The target is a DinB-like domain-containing protein from Deinococcus.

Target sequence: MNSVTRPQSGDYPPFYARYVNLAPEDDVVGAMLAQAPITRAAILSFAERPDFRYAPDKWSVKGVMGHMADTERVFGFRALWFARADPSPLPGFEQDGWMAASDFEAQPLEALLAGFEAARTSNLHLLRQLAPEAWERRGQASGHDFTVRAYAHLLLGHERAHLQILAERYT

Starting nanobody (numbered sequentially, not by an antibody scheme): QVQLQESGGGLVQPGGSLRLSCAASGFTFEVVLLRWYRQAPGEEREFVAFIFVGFPWTNYADSVKGRFTISRDNGKNTLYLQMNSLKPEDTAVYFCVAQGPYKSRSWGQGTQVTVSS

Co-folded model of the target and the binder:
């Protein structure tokens, strides 16, 4: 438990502000718990057309869901790595290449959603057990510095960013 | 099937305000996502705003941020769009959309908003 609750300027590169700003809650773990049923209902509201793309070069609903699950795993791993004070830098990942190598289109949307939910549950268990000082630890991923606190907010913000795209573009 | 009825459109001068309403009636299903879209003559339908039910998460198209506010009345199944500082480019037919899990998407018939000096 800790009383400092939001990432500050310098805790993440400016590009990631777009995600951090979508997770404004002081209690990010509580917010993730509250988000879970909302995300489930939102994703299932697109289940009638799971292969739909709003343009030929855009991901399907399944693609978006699979990417959300992949990113949950990557960001959760980064949070773990930095929380354990490992000094080794972590690589980035190329999301279009990962999409191209994926089998998301062969999976039911509900299975992709369940994969995301499993990863979120694992990440929540990690975050709940961190000592206050672990939240402030820093590490490097994709050549940029982050705190563990930043990644906790990025987990939630990234989830919300994709739900926002679904709500705006997938009609 | 849920029926959606928009109201509150009309003719207004630039700088004016209108409040659109979208009332749900008929057989109800669980609604998760409520949206406003608009369509000007000869143009494609454009996203305006959304609100998720059960979590006060809203967003707006860049062209309307700061001027429009989406809201809902939980007790009456009514969606609102408050439109302030209206401009001629806001002239369009405005549609509400309700979406829930599995096979539950409904569109209203639209209401005309005309902003003219």
């Amino acid at each position: 438990m800790n009383s400092v609750t939001r990432p500050q300027s310098g805790d993440y590169p400016p590009f990631y502000a777009r995600y951090v700003n979508l997770a404004p809650e002081d209690d990010v773990v509580g917010a993730m718990l509250a988000q879970a049923p909302i995300t489930r209902a939102a994703i299932l509201s697109f289940a009638e057309r799971p292969d739909f793309r709003y343009a030929p070069d855009k991901w399907s609903v399944k693609g978006v869901m699979g990417h959300m699950a992949d990113t949950e795993r990557v960001f959760g791993f980064r949070a773990l790595w930095f929380a354990r004070a490992d000094p080794s830098p972590l690589p980035g990942f190329e999301q279009d290449g990962w999409m191209a190598a994926s089998d998301f289109e062969a999976q039911p949307l509900e299975a992709l959603l369940a994969g995301f939910e499993a990863a979120r549950t694992s990440n929540l268990h990690l975050l709940r057990q961190l000592a206050p000082e672990a939240w402030e630890r820093r590490g490097q991923a994709s050549g940029h510095d982050f705190t563990v606190r930043a990644y906790a907010h990025l987990l939630l913000g990234h989830e919300r960013a994709h739900l926002q795209i679904l709500a705006e573009r997938y009609t | 099937q849920v029926q959606l009825q928009e109201s509150g459109g009309g003719l207004v001068q630039p700088g004016g305000s209108l409040r659109l309403s979208c009332a749900a009636s008929g057989f109800t299903f669980e609604v998760v996502l409520l949206r406003w879209y608009r369509q000007a003559p000869g143009e494609e339908r454009e996203f305006v705003a959304f609100i998720f039910v059960g979590f006060p998460w809203t967003n707006y198209a860049d062209s309307v941020k700061g001027r429009f506010t989406i809201s809902r009345d939980n007790g009456k199944n009514t969606l609102y769009l408050q439109m302030n500082s209206l401009k001629p480019e806001d002239t369009a037919v405005y549609f509400c959309v309700a979406q829930g899990p599995y096979k539950s998407r409904s569109w209203g018939q639209g209401t005309q908003v005309t902003v003219s000096s």

All structures and binding outcomes here were predicted by computation, and none has been measured.

## Trial 1: L33Y

The first change was L33Y, in the nanobody's CDR1, where leucine had rested against the target's helical residue A167. Predicted binding fell sharply, and the starting design remained the reference.

The variant could not be placed on the target with confidence. A plausible reading is that a long, rigid phenol did not fit the space occupied by leucine.

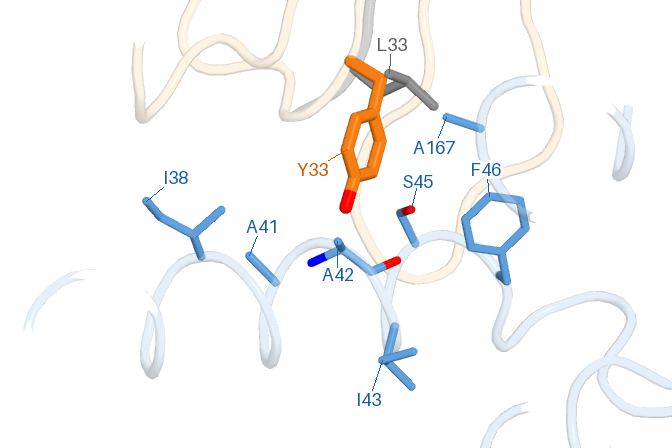
L33Y laid onto the earlier design's pose near target F46 and A167, with the old side chain gray, the new one orange and target residues blue. Dashes in these pictures mark polar contacts in a single prediction; some don't hold up in repeat predictions, and the text doesn't count them.

## Trial 2: R35Q/F55Y

In CDR1, R35 had donated a hydrogen bond to the backbone of target A167, while F55 in CDR2 lay against target I38 and R160. The R35Q/F55Y pair was predicted to reduce affinity greatly and was dropped.

No reliable pose emerged. Glutamine is shorter than arginine and uncharged, and tyrosine adds a hydroxyl that needs room, but the two effects could not be separated.

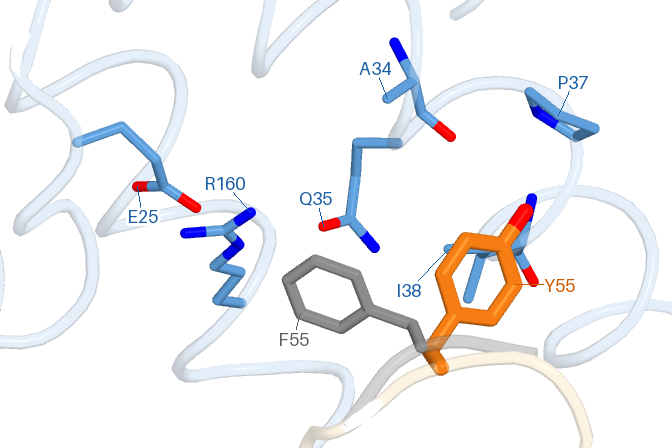
F55Y laid onto the earlier design's pose, near target I38 and R160.

## Trial 3: R105F

R105, in CDR3, had touched the target's last residue, T171, and hydrogen-bonded to its backbone, while sitting close to the like charge of target R49. The R105F variant was predicted to bind far worse and was not kept.

Its position on the target was uncertain. Phenylalanine removes the charge repulsion but cannot donate a side-chain hydrogen bond, and polar contact here may have mattered more.

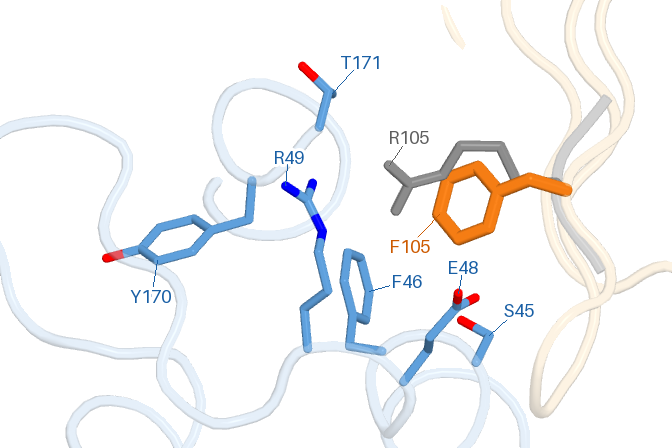
R105F beside target F46, R49 and T171.

## Trial 4: V31I/F55D

V31 in CDR1 had made no consistent contact with the target, whereas F55 covered target I38 and R160. For V31I/F55D, the prediction was weaker binding, so the reference stood.

Again the model gave no dependable pose. Aspartate might in principle pair with R160, but it also brings a charge toward the hydrophobic I38. That cost could not be distinguished from any effect of the larger residue at 31.

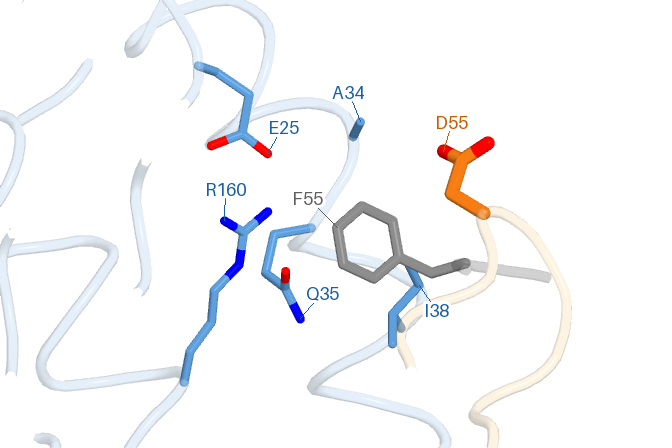
F55D with target I38 and R160 nearby.

## Trial 5: G100A

G100, in CDR3, had only grazed target S45. Computed binding improved after G100A, and this variant became the reference.

The alanine itself just brushed target L44 and S45, so the more telling differences lay around it. Nanobody Y102 gained a backbone-to-backbone hydrogen bond with L44, and L33 reached target F46, although V32 lost contact with target A42. Alanine allows fewer backbone conformations than glycine, which may have settled CDR3 against the target helix.

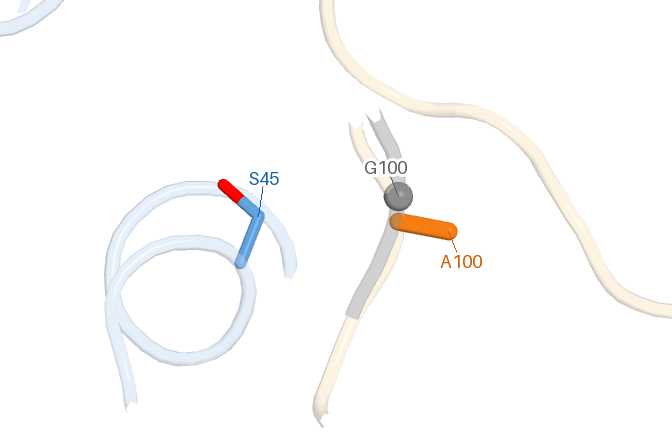
G100A next to target S45.

## Trial 6: G54D

G54, in CDR2, had no lasting contact with the target. G54D was modelled as an affinity-reducing change and was discarded.

The aspartate made only glancing contact with target I38, which offers a carboxylate no partner. Losing glycine's backbone freedom may also have strained the loop, though the contacts did not establish a cause.

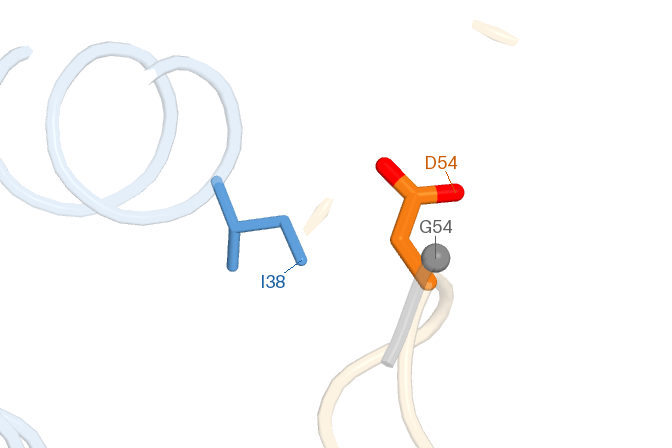
G54D beside target I38.

## Trial 7: P101R/S104T

Both changes fell in CDR3, where P101 had nestled against target A41 and L44, and S104 had skimmed target E48. The P101R/S104T variant was expected to bind much worse than the reference and was set aside.

Threonine packed against E48 and gained a hydrogen bond to it through the backbone, but arginine kept only the contact with A41. The Y102–L44 backbone bond and L33–F46 packing, both gained with G100A, disappeared. Replacing a rigid proline with a flexible, charged residue could have unsettled the loop, although S104T may have contributed.

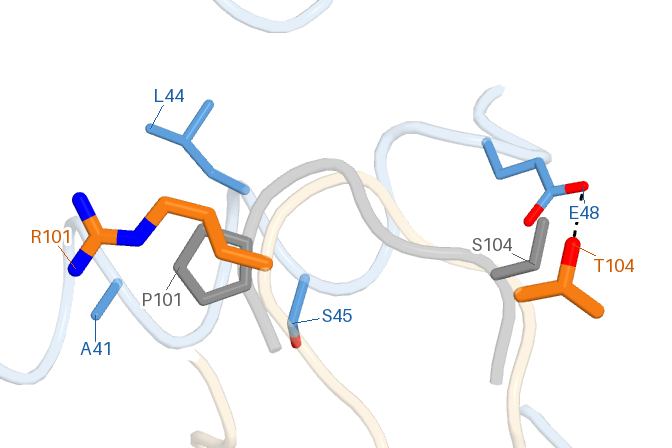
P101R/S104T alongside target A41, L44, S45 and E48.

## Trial 8: F29S/Q99N

F29 in CDR1 had no steady partner on the target. Q99 in CDR3 had hydrogen-bonded to target S45, including its backbone, and leaned on target F46. F29S/Q99N was predicted to enhance binding, and both changes joined G100A in the new reference.

Asparagine preserved the hydrogen bonding and packed against S45 instead of F46. Nanobody R105 now reached F46, while Y102 lost a hydrogen bond to target E110. The shorter amide may have fitted more neatly and left room for R105. S29 stayed clear of the target, but an indirect benefit from it could not be excluded.

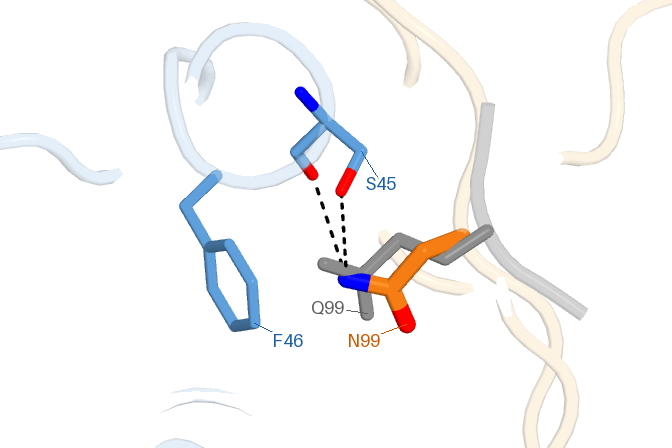
Q99N beside target S45 and F46.

## Trial 9: F52L

The ring of F52, in CDR2, had spanned target A42 and A167, which sit on separate helices. Predicted binding declined after F52L, leaving the reference unchanged.

Leucine touched target I38 instead of either alanine. Farther away, nanobody N99 lost its packing and part of its hydrogen bonding with S45, and R105 left F46. Small alanines leave space for a broad ring, and leucine probably filled it too poorly to hold the rest of the interface in place.

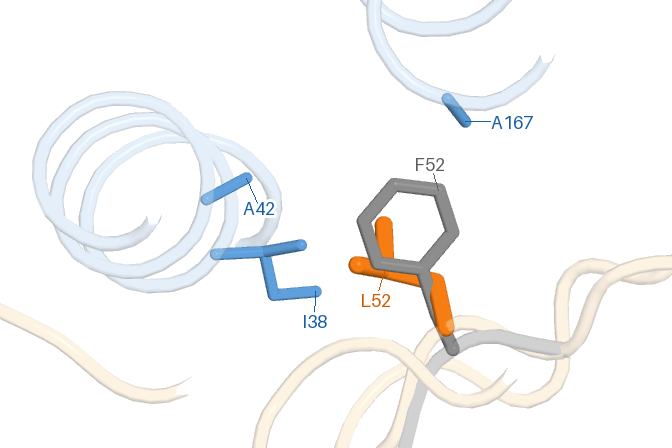
F52L among target I38, A42 and A167.

## Trial 10: R35Q/N99L

In the reference, R35 packed against target A167 and hydrogen-bonded to the backbones of A167 and Y170. N99 both touched and hydrogen-bonded to target S45. Together, R35Q/N99L lowered predicted affinity and were not carried forward.

Glutamine kept the bond to A167 but missed Y170, and leucine lay against S45 and F46 without hydrogen bonding. Nanobody L33 lost F46, while N59 gained packing on target Q164 and Y102 regained its bond to E110. The lost polar contacts probably outweighed these gains, though neither change was isolated.

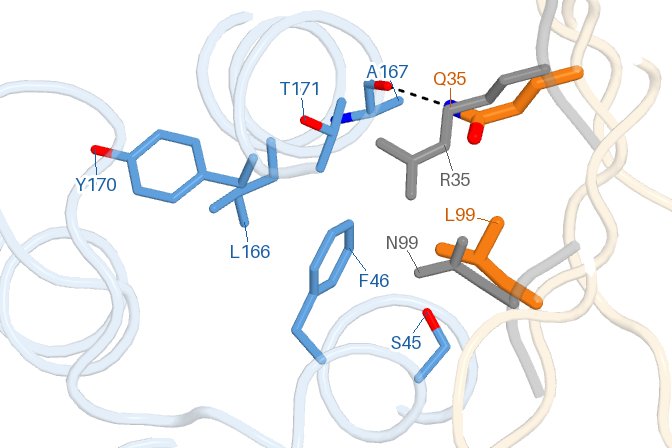
R35Q/N99L with target S45, F46, A167 and Y170.

## Trial 11: F55S/P56G

In CDR2, F55 by now rested only on target I38, and P56 made no regular contact. The F55S/P56G variant was predicted to bind better and became the reference.

Serine scarcely reached I38, glycine remained out of contact, and the Y102 bond to target E110 returned. These contacts explained little of the gain, but a small residue followed by glycine may have let the loop turn more comfortably. The ring at 55 was dispensable in this setting. Tyrosine and aspartate had been tried there with different partners and with P56 intact, so serine alone could not be credited.

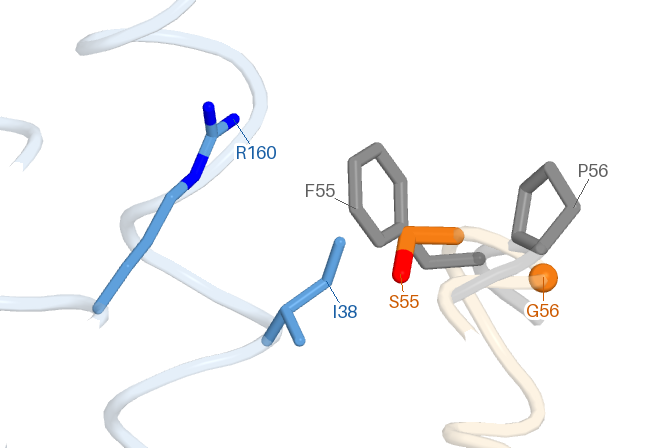
F55S/P56G near target I38 and R160.

## Trial 12: N59G

N59, in CDR2, had formed a hydrogen bond with target E168. The prediction for N59G was essentially no difference in binding, and the reference was retained.

Glycine made no stable contact, while nanobody S104 picked up a hydrogen bond to target E48. Either that compensated, or the E168 bond was worth little, as is common when water competes for the same polar groups.

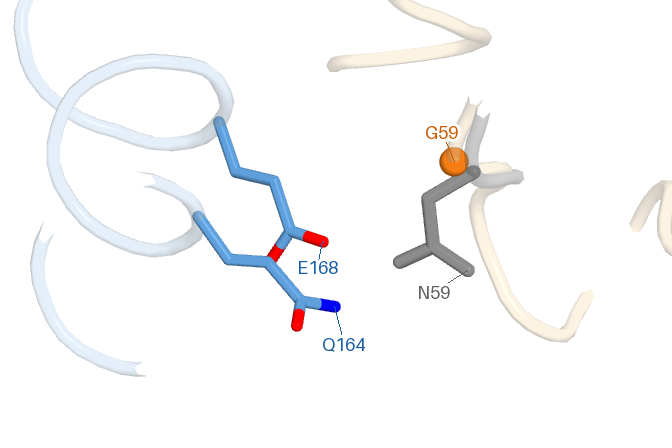
N59G opposite target Q164 and E168.

## Trial 13: F50I/P101T

F50 in CDR2 had lain across the target helix at Q164, A167 and E168, and P101 in CDR3 had sat against target A41 and L44. Modelled binding dropped steeply after F50I/P101T, which was rejected.

No trustworthy pose was obtained. Isoleucine lacks the ring's flat face and threonine lacks proline's backbone constraint, so either could have been responsible. Both variants that replaced P101 fared very poorly, but each carried another change.

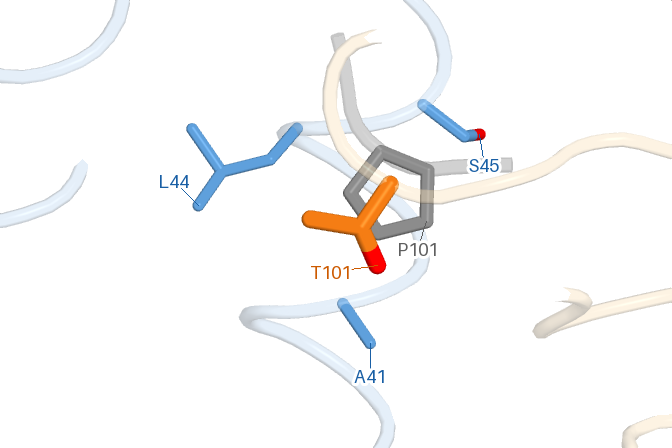
P101T near target A41, L44 and S45.

## Trial 14: R35I

R35 had touched target A167 and supplied hydrogen bonds to the backbones of A167 and Y170. On its own, R35I was computed to reduce affinity, so arginine stayed.

Isoleucine retained the packing but could not make those bonds. Nanobody Y37 also lost its bond to the backbone of target E168, L33 left F46, and F52 shifted from A167 toward I38. Carbonyls at the end of a helix suit a long, positively charged donor, which would also fit the poor results of both variants containing R35Q.

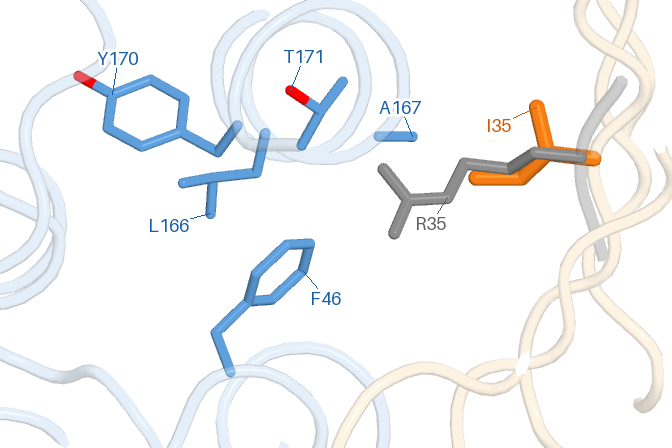
R35I near target F46, A167 and Y170.

## Trial 15: N59S/R105H

N59 had hydrogen-bonded to target E168. R105 had packed against target F46 and T171 and bonded to the T171 backbone, close to the positive R49. The N59S/R105H variant was predicted to bind about equally well and did not replace the reference.

Serine bonded to target Q164 instead. Histidine gave up T171 but kept F46 and bonded to the S45 backbone, while nanobody N99 lost its own bond to that backbone and L33 lost F46. Histidine's ability to hydrogen-bond, with little charge to repel R49, may explain why it was tolerated here when phenylalanine had not been in the starting design.

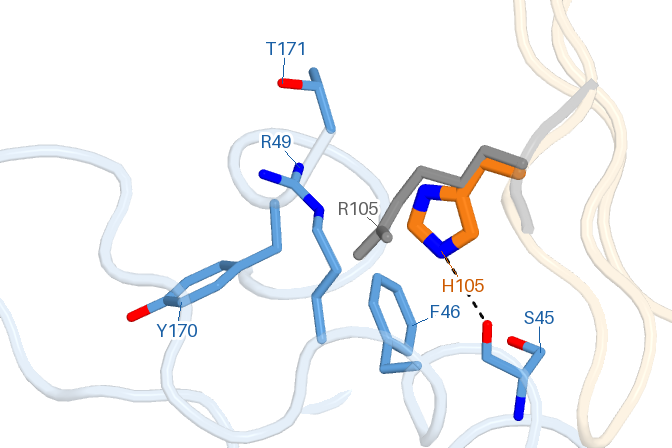
R105H among target S45, F46, R49 and T171.

## Trial 16: N99Y

N99 had fitted against target S45, hydrogen-bonding to it and to its backbone. For N99Y, the prediction was a large loss of binding, and the change was not kept.

Tyrosine only brushed target S45, F46, Y170 and T171. Nanobody Y37 lost its bonds to the backbones of A167 and E168, and R105 came away from F46. The bulky ring probably pushed the surfaces apart at a site suited to an amide.

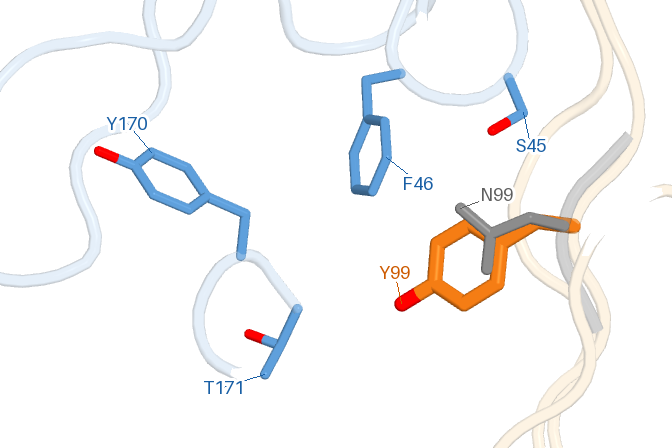
N99Y among target S45, F46, Y170 and T171.

## The final design

The best design came from trial 11 and carried F29S/F55S/P56G/Q99N/G100A. It had a confidently modelled interface and was predicted to bind far better than the starting nanobody.

Final sequence: QVQLQESGGGLVQPGGSLRLSCAASGFTSEVVLLRWYRQAPGEEREFVAFIFVGSGWTNYADSVKGRFTISRDNGKNTLYLQMNSLKPEDTAVYFCVANAPYKSRSWGQGTQVTVSS

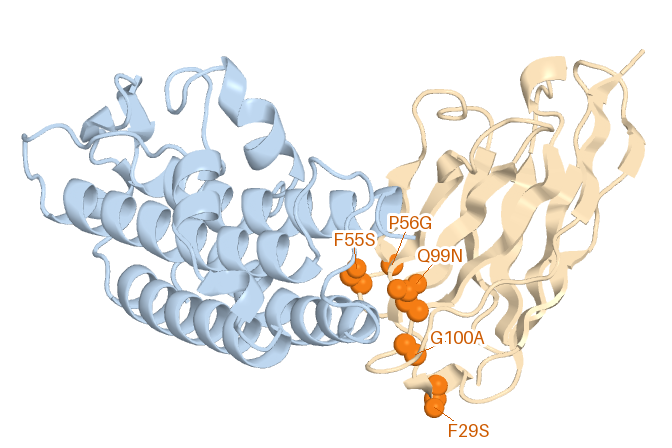
The whole final complex, with the target pale blue, the nanobody pale orange and side chains that differ from the start as orange spheres.

## What this target wants from a binder

The predictions favor hydrophobic side chains fitted to the target's small helical residues: leucine at nanobody position 33 against F46 and A167, and phenylalanine at 52 across A42 and A167. F50 and P101 also look worth keeping, though neither was changed alone. Nanobody V32, F47, W57 and W107 add packing but were not tested.

The favored polar contacts largely address the target's backbone. Arginine at 35, alongside Y37, serves the stretch from A167 to Y170, while a compact amide at 99 serves S45. Alanine at 100 appears to help Y102 pair with target L44. Position 105 seems to need a hydrogen-bonding side chain, whereas 59 is tolerant, and serine and glycine work as a pair at 55 and 56.

The predictions argue against tyrosine at 33 or 99, aspartate at 54, a smaller aliphatic residue at 52, and trading the donors at 35, 99 or 105 for purely hydrophobic groups.